# Sequence variants of a minibinder against Lachancea LADA_0F14906g1_1

The target is LADA_0F14906g1_1 from Lachancea.

Target sequence: MFKIAFQRPIAARPAVLRTLRFQSTVTQLESLQDFQKAVANKNLSVIDFYATWCGPCKAIAPHFEKLSEKNPEVDFYRVDVDNSPDVAGYCGVSAMPTFLLAKESQTVGKVVGADVRGLTQAISDLKN

Starting binder: DVDRFMDRAFAEARRARDFREYLRINLRVHDYFRRNYGGDPRLRRRFLREFRRLAERKFGDLQ

A model of the two together, with the target as the first chain:
Amino acid sequence: MFKIAFQRPIAARPAVLRTLRFQSTVTQLESLQDFQKAVANKNLSVIDFYATWCGPCKAIAPHFEKLSEKNPEVDFYRVDVDNSPDVAGYCGVSAMPTFLLAKESQTVGKVVGADVRGLTQAISDLKN
Amino acid sequence: DVDRFMDRAFAEARRARDFREYLRINLRVHDYFRRNYGGDPRLRRRFLREFRRLAERKFGDLQ
């Protein structure tokens, strides 16, 4: 007898889904195609361009994660510039960290450096 | 020849003064592997490890 292929419980959704507002997590983008698809969205996208050897990038990463939790209507991404220099080059990144803010395939803002206040303000200004 | 190409890329990267120059070189290497090896990440990954070590040595204290 087939084990019903596992009958997913139909009775209740997981409690984690009770936060039905979009729960932002930071998504890694690795290809130009994935980047272009991500920023085509109507929602604001914020992309953290970083490198693993970049101290300021590491320092701001926890704040970026917090921002993703506080702004569930905004999509948050990161790009490792060493893994994906084509994405970084396409976006004109010249310093790290750089945060690109985009809607509908258009750059709408940019924050250079580990500037938590500037990034927080840019997201607040642009998310609607 | 991939080895000759990479030797030149590393020589340029050793002389890079800032992240912008480093990124330009890394992009050229990425495009080289994409054009010549179909974007196979295994071959590029070997050289990427060397690039990261170089960048950490050059820029790790300045970030």

All structures and effects of sequence changes described here are computational predictions, not measurements.

## L23Y

The starting design serves as the first reference. Its L23, on helix 2, rests against target P85 and A88. If the binder takes on L23Y, its engagement with the target will likely be greatly impaired. The tyrosine keeps both contacts and hydrogen bonds to the target backbone at P85 and G89, but binder F19 loses target V81 and binder N26 loses P85. The larger ring probably displaces its neighbours, at a cost the new bonds cannot repay.

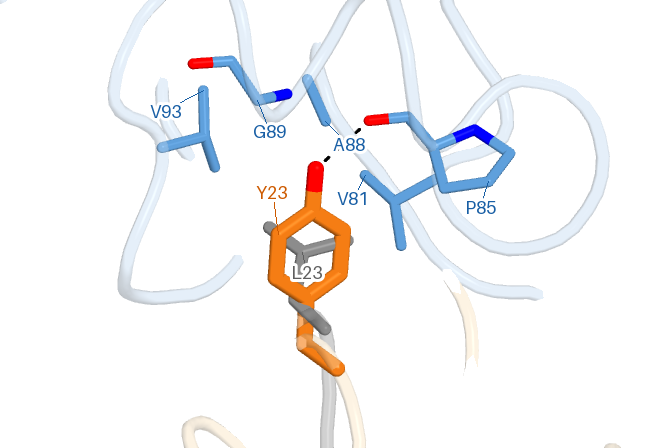
L23Y, with the old side chain in gray, the new one in orange, and target residues including P85, A88 and G89 in blue. Here and below, any dashes link polar atoms that lie close in one sampled model; a bond that most other predictions lack is treated as absent in the text.

## L48A

Binder L48, on helix 3, lies against target D82. With L48A, the binder is predicted to grip the target far less well. No reliable bound arrangement emerges, perhaps because alanine is too short to support the interface around D82.

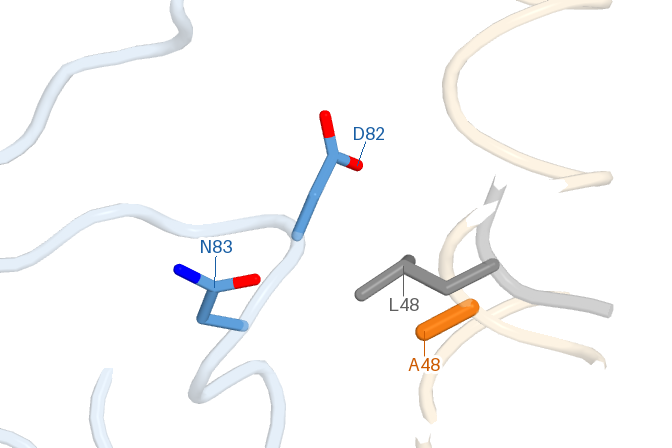
L48A beside target D82 and N83.

## L23K

This swap puts a charge where binder L23 meets target P85 and A88. Computation places L23K far below the reference. The binder's placement becomes uncertain, and lysine is plausibly a poor partner for these nonpolar side chains.

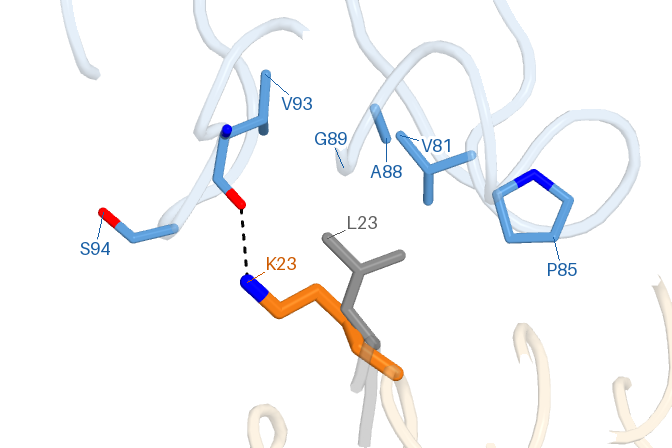
L23K near target V81, P85 and A88.

## L27F+R44H+A55I

Binder L27, on helix 2, touches target P85 and D86. On helix 3, R44 hydrogen bonds to the target backbone at D82 and N83 and touches P85, while A55 meets target W53. In the presence of L27F+R44H+A55I, predicted binding appears greatly diminished. The complex is too uncertain to interpret, and no single swap can be blamed.

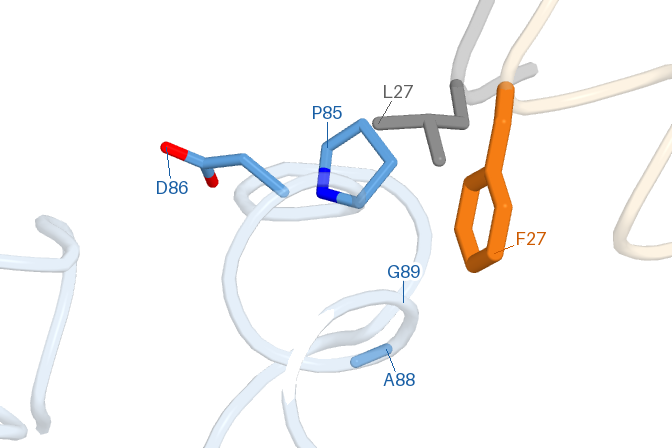
L27F near target P85 and D86.

## Y22F

Binder Y22, on helix 2, contacts target W53 and D82 and hydrogen bonds to the latter. In the Y22F variant, modelled recognition of the target is far poorer than in the reference. No dependable binding position is found. Since only the hydroxyl is removed, its bond to D82 probably anchors the interface.

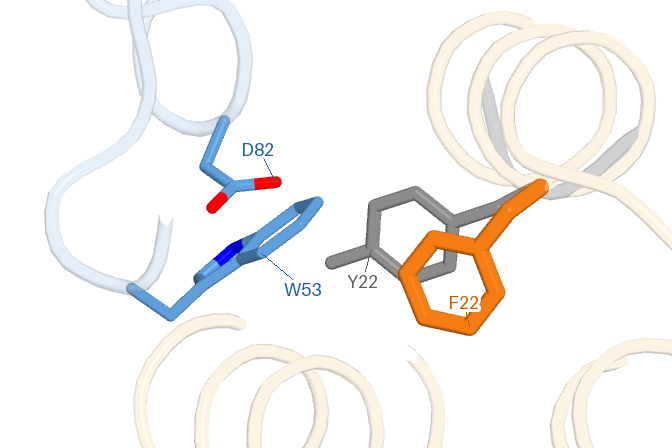
Y22F, overlaid on the reference pose, with target W53 and D82.

## R44N

Binder R44 reaches the target backbone at D82 and N83 and leans on P85. If the binder takes on R44N, its engagement is expected to be severely impaired. The prediction settles on no clear complex. Asparagine can form hydrogen bonds, but is probably too short to make these.

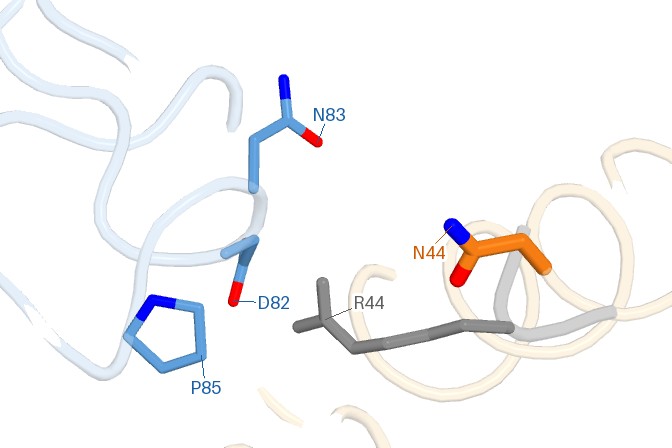
R44N near target D82, N83 and P85.

## Y22I+N26G+L48P

All three binder residues meet target D82: Y22 and N26 hydrogen bond to it from helix 2, and L48 rests against it. With Y22I+N26G+L48P, the modelled grip is far weaker. The binder cannot be placed reliably. Both hydrogen-bonding side chains are gone, and glycine and proline tend to destabilize helices, but these possible causes cannot be separated.

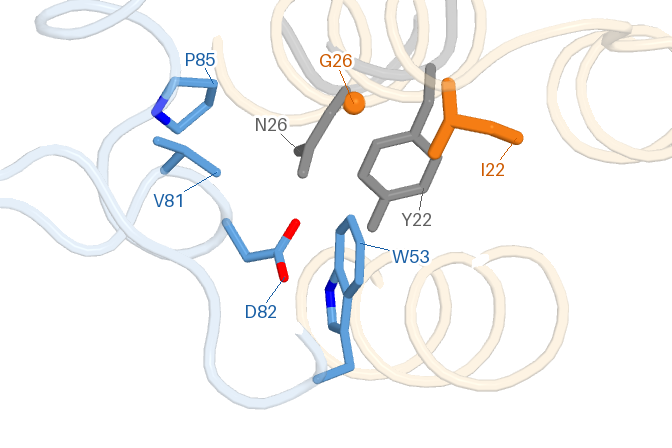
N26G and Y22I, overlaid on the reference pose, with target W53, D82 and P85.

## R52N

Binder R52, on helix 3, forms salt bridges with target D80 and D82. The prediction ranks R52N below the reference. N52 touches only target W53, and a backbone hydrogen bond appears between binder G60 and target G55. Losing the positive charge beside two aspartates likely outweighs these additions.

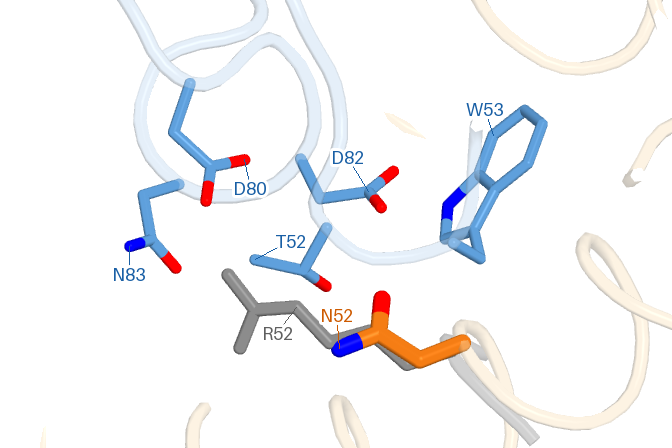
R52N with target W53, D80 and D82.

## R20H+H30Y+R52K

On binder helix 2, R20 grazes target S94 and H30 contacts target P85 and D86, while R52 supplies the salt bridges from helix 3. In the presence of R20H+H30Y+R52K, computed binding appears diminished. H20 and Y30 keep the same partners, whereas K52 touches target W53 and D82 without either salt bridge. Arginine's reach and forked tip may matter as well as its charge, although the lysine swap is not isolated here.

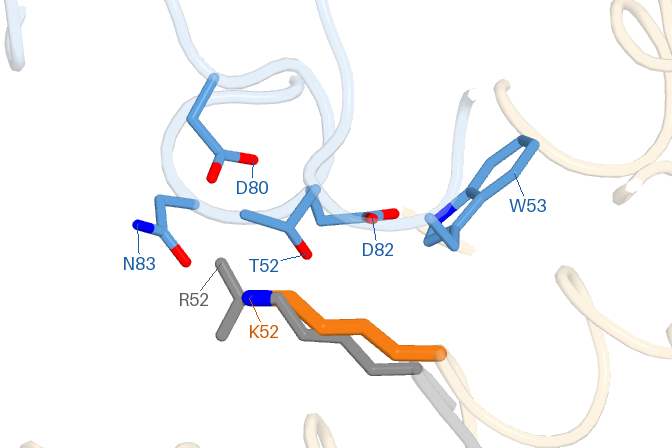
R52K with target W53, D80 and D82.

## E56F

Binder E56, on helix 3, lies against target W53. In the E56F variant, predicted recognition is about equal to that of the reference, and the swap is not kept. Phenylalanine also contacts W53, so an aromatic ring here seems to add little.

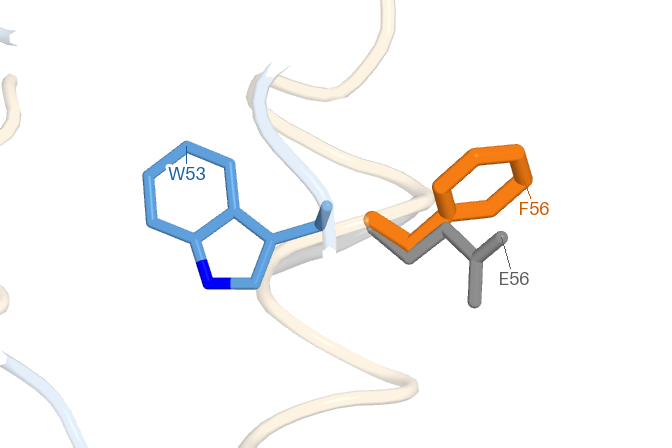
E56F beside target W53.

## L27I

Binder L27 sits against target P85 and D86. If the binder takes on L27I, its engagement is predicted to be enhanced, and this variant becomes the reference. I27 keeps P85 but no longer touches D86. Its different branching may suit the proline while keeping nonpolar atoms away from the aspartate.

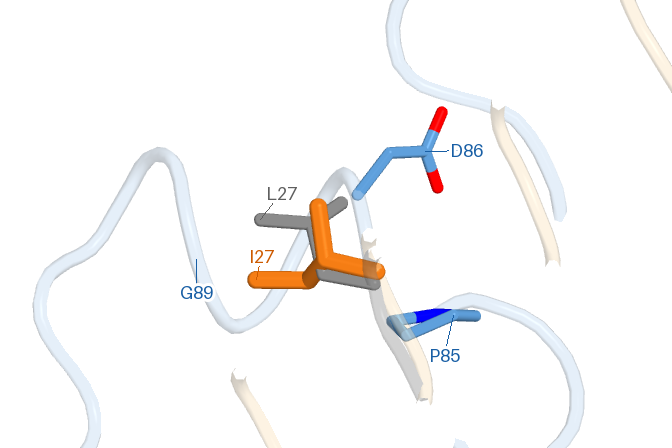
L27I near target P85, D86 and G89.

## G38P

G38 lies in a binder loop and makes no lasting contact with the target. With G38P, the binder is expected to grip better, and the swap joins L27I in the reference. Proline also stays clear of the target, so contacts do not explain the gain. A stiffer loop is one possibility.

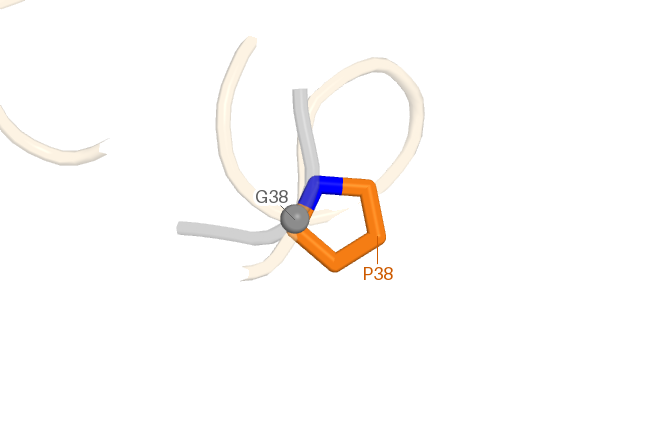
G38P, with no target residue close enough to be drawn.

## L54I+E56A+G60A

On binder helix 3, L54 has no consistent target partner, E56 touches target W53, and G60 shares a backbone hydrogen bond with target G55 in the current reference. Computation places L54I+E56A+G60A above that reference, and all three swaps are carried forward. I54 remains off the interface, A56 only brushes W53, and A60 loses the backbone bond. The contacts offer no explanation. Alanine may stabilize the helix, but no one swap can be credited.

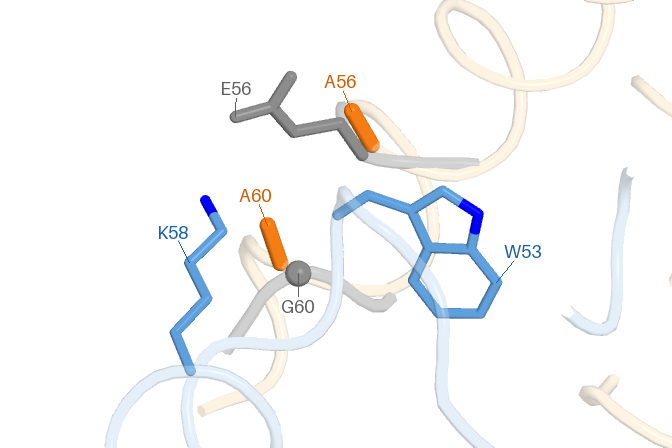
G60A and E56A with target W53 and K58.

## L23W+N26Y+R45L

Binder L23 contacts target P85 and A88, N26 bonds to target D82 and touches P85, and R45, on helix 3, skims target N83. In the presence of L23W+N26Y+R45L, modelled binding appears sharply diminished. No trustworthy complex results. Two large rings may crowd the surface around P85, as proposed for L23Y, though the individual effects are unknown.

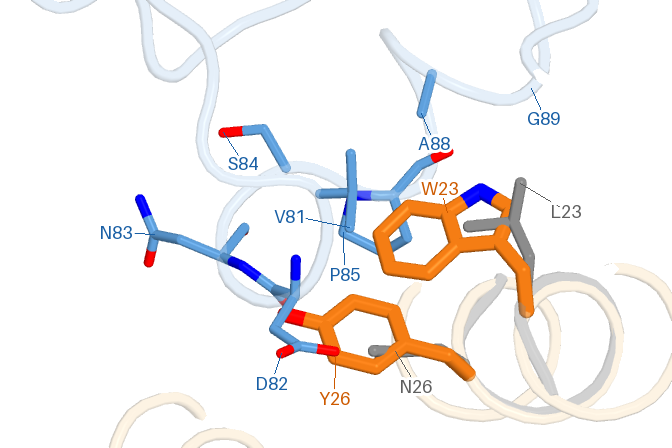
L23W and N26Y, overlaid on the reference pose, with target D82, P85 and A88.

## R44N on the updated reference

Binder R44 still hydrogen bonds to the target backbone at D82 and N83. In this R44N variant, predicted recognition is again far poorer than in the reference. N44 loses both bonds and scarcely reaches N83. Binder N26 shifts its bond from the D82 side chain to the backbone, and binder Y22 and H30 lose packing against D82 and D86, respectively. New contacts from binder I27 to target D86 and binder A56 to target W53 do not compensate. The arginine probably helps hold the neighbouring contacts in register.

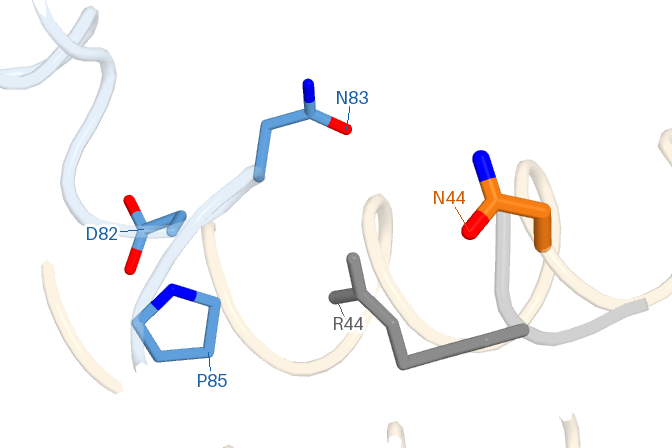
R44N with target D82, N83 and P85.

## F19L

Binder F19, on helix 2, nestles among target W53, V81, V93, S94 and M96. If the binder takes on F19L, its engagement is expected to be impaired. Leucine keeps W53 and M96 and adds target A95, but loses the others. Binder L23 also leaves target P85 and A88 for V81. The smaller side chain seems to give up packing without supplying a comparable interaction.

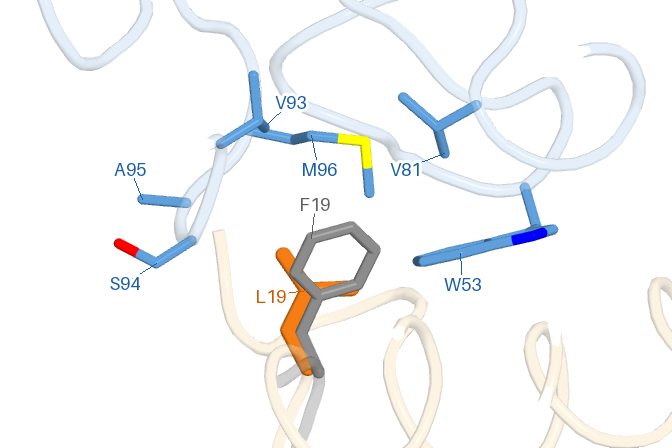
F19L among target W53, V81, V93, A95 and M96.

## F19Q

This swap puts a polar amide where binder F19 meets the same largely nonpolar patch. The prediction puts F19Q roughly level with the reference, which keeps F19. Like leucine, glutamine touches target W53, A95 and M96, but it also hydrogen bonds to the M96 backbone. Binder R20 gains packing and a backbone bond with target S94, and binder L23 reaches target V93. Together these additions may offset the missing ring.

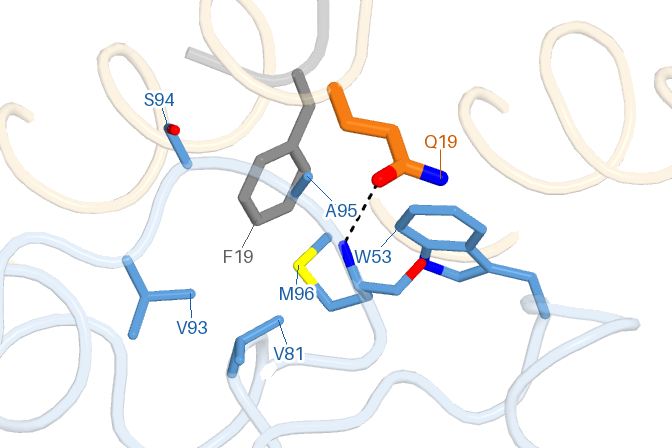
F19Q among target W53, S94, A95 and M96.

## F19M+R45E+R52L

Binder F19 occupies the patch around target W53 and M96, and R45 grazes target N83. Binder R52 now hydrogen bonds to target T52, contacts W53 and D82, and forms a salt bridge with D80. With F19M+R45E+R52L, the computed grip is far weaker. M19 retains only W53 and M96, E45 has no stable partner, and L52 merely touches D82. Binder Y22 loses D82 altogether, although N26 gains a bond to its backbone. Removing two positive charges and adding a negative one near the aspartates plausibly disrupts this network, but F19M may contribute too.

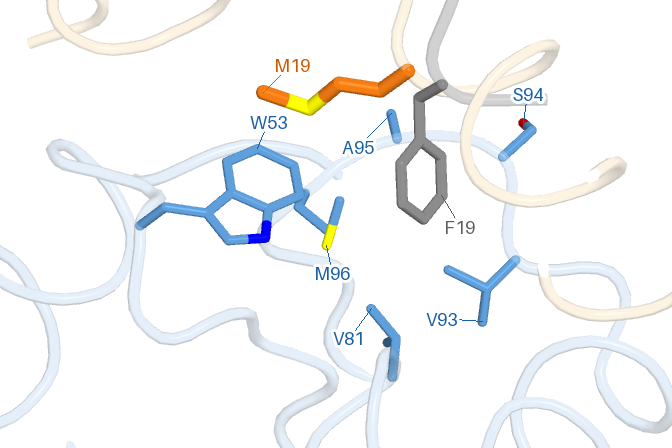
F19M among target W53, V81, V93 and M96.

## The resulting design and the target's preferences

The best design carries L27I+G38P+L54I+E56A+G60A. It ranks far above the starting binder, and its interface is predicted with confidence.

Final binder: DVDRFMDRAFAEARRARDFREYLRINIRVHDYFRRNYPGDPRLRRRFLREFRRIAARKFADLQ

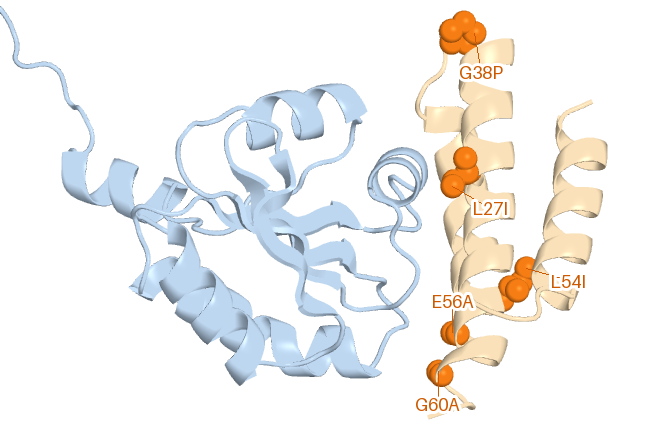
The whole final complex, with the target in pale blue, the binder in pale orange, and side chains that differ from the start as orange spheres.

The predictions favor a binder that preserves the polar network around target D80, D82 and N83. This means tyrosine at 22 to bond with D82, arginine at 44 to reach the backbone, and arginine at 52 to pair with the acidic patch, with leucine at 48 packed alongside. Binder N26 also bonds to D82, though it is never changed alone. Removing the Y22 hydroxyl or shortening the side chains at 44, 48 or 52 is disfavored.

Beside target P85, the predictions favor medium-sized nonpolar side chains: leucine rather than tyrosine or lysine at binder position 23, and isoleucine at 27. At binder position 19, phenylalanine suits the patch around target W53 and M96. Glutamine does about as well, apparently through added hydrogen bonding, while leucine falls short.

Binder position 56 tolerates varied side chains. The remaining predicted gains come from proline in the loop at 38 and the combined swaps at 54, 56 and 60, which suggests refining the binder's own fold while leaving its central contacts intact.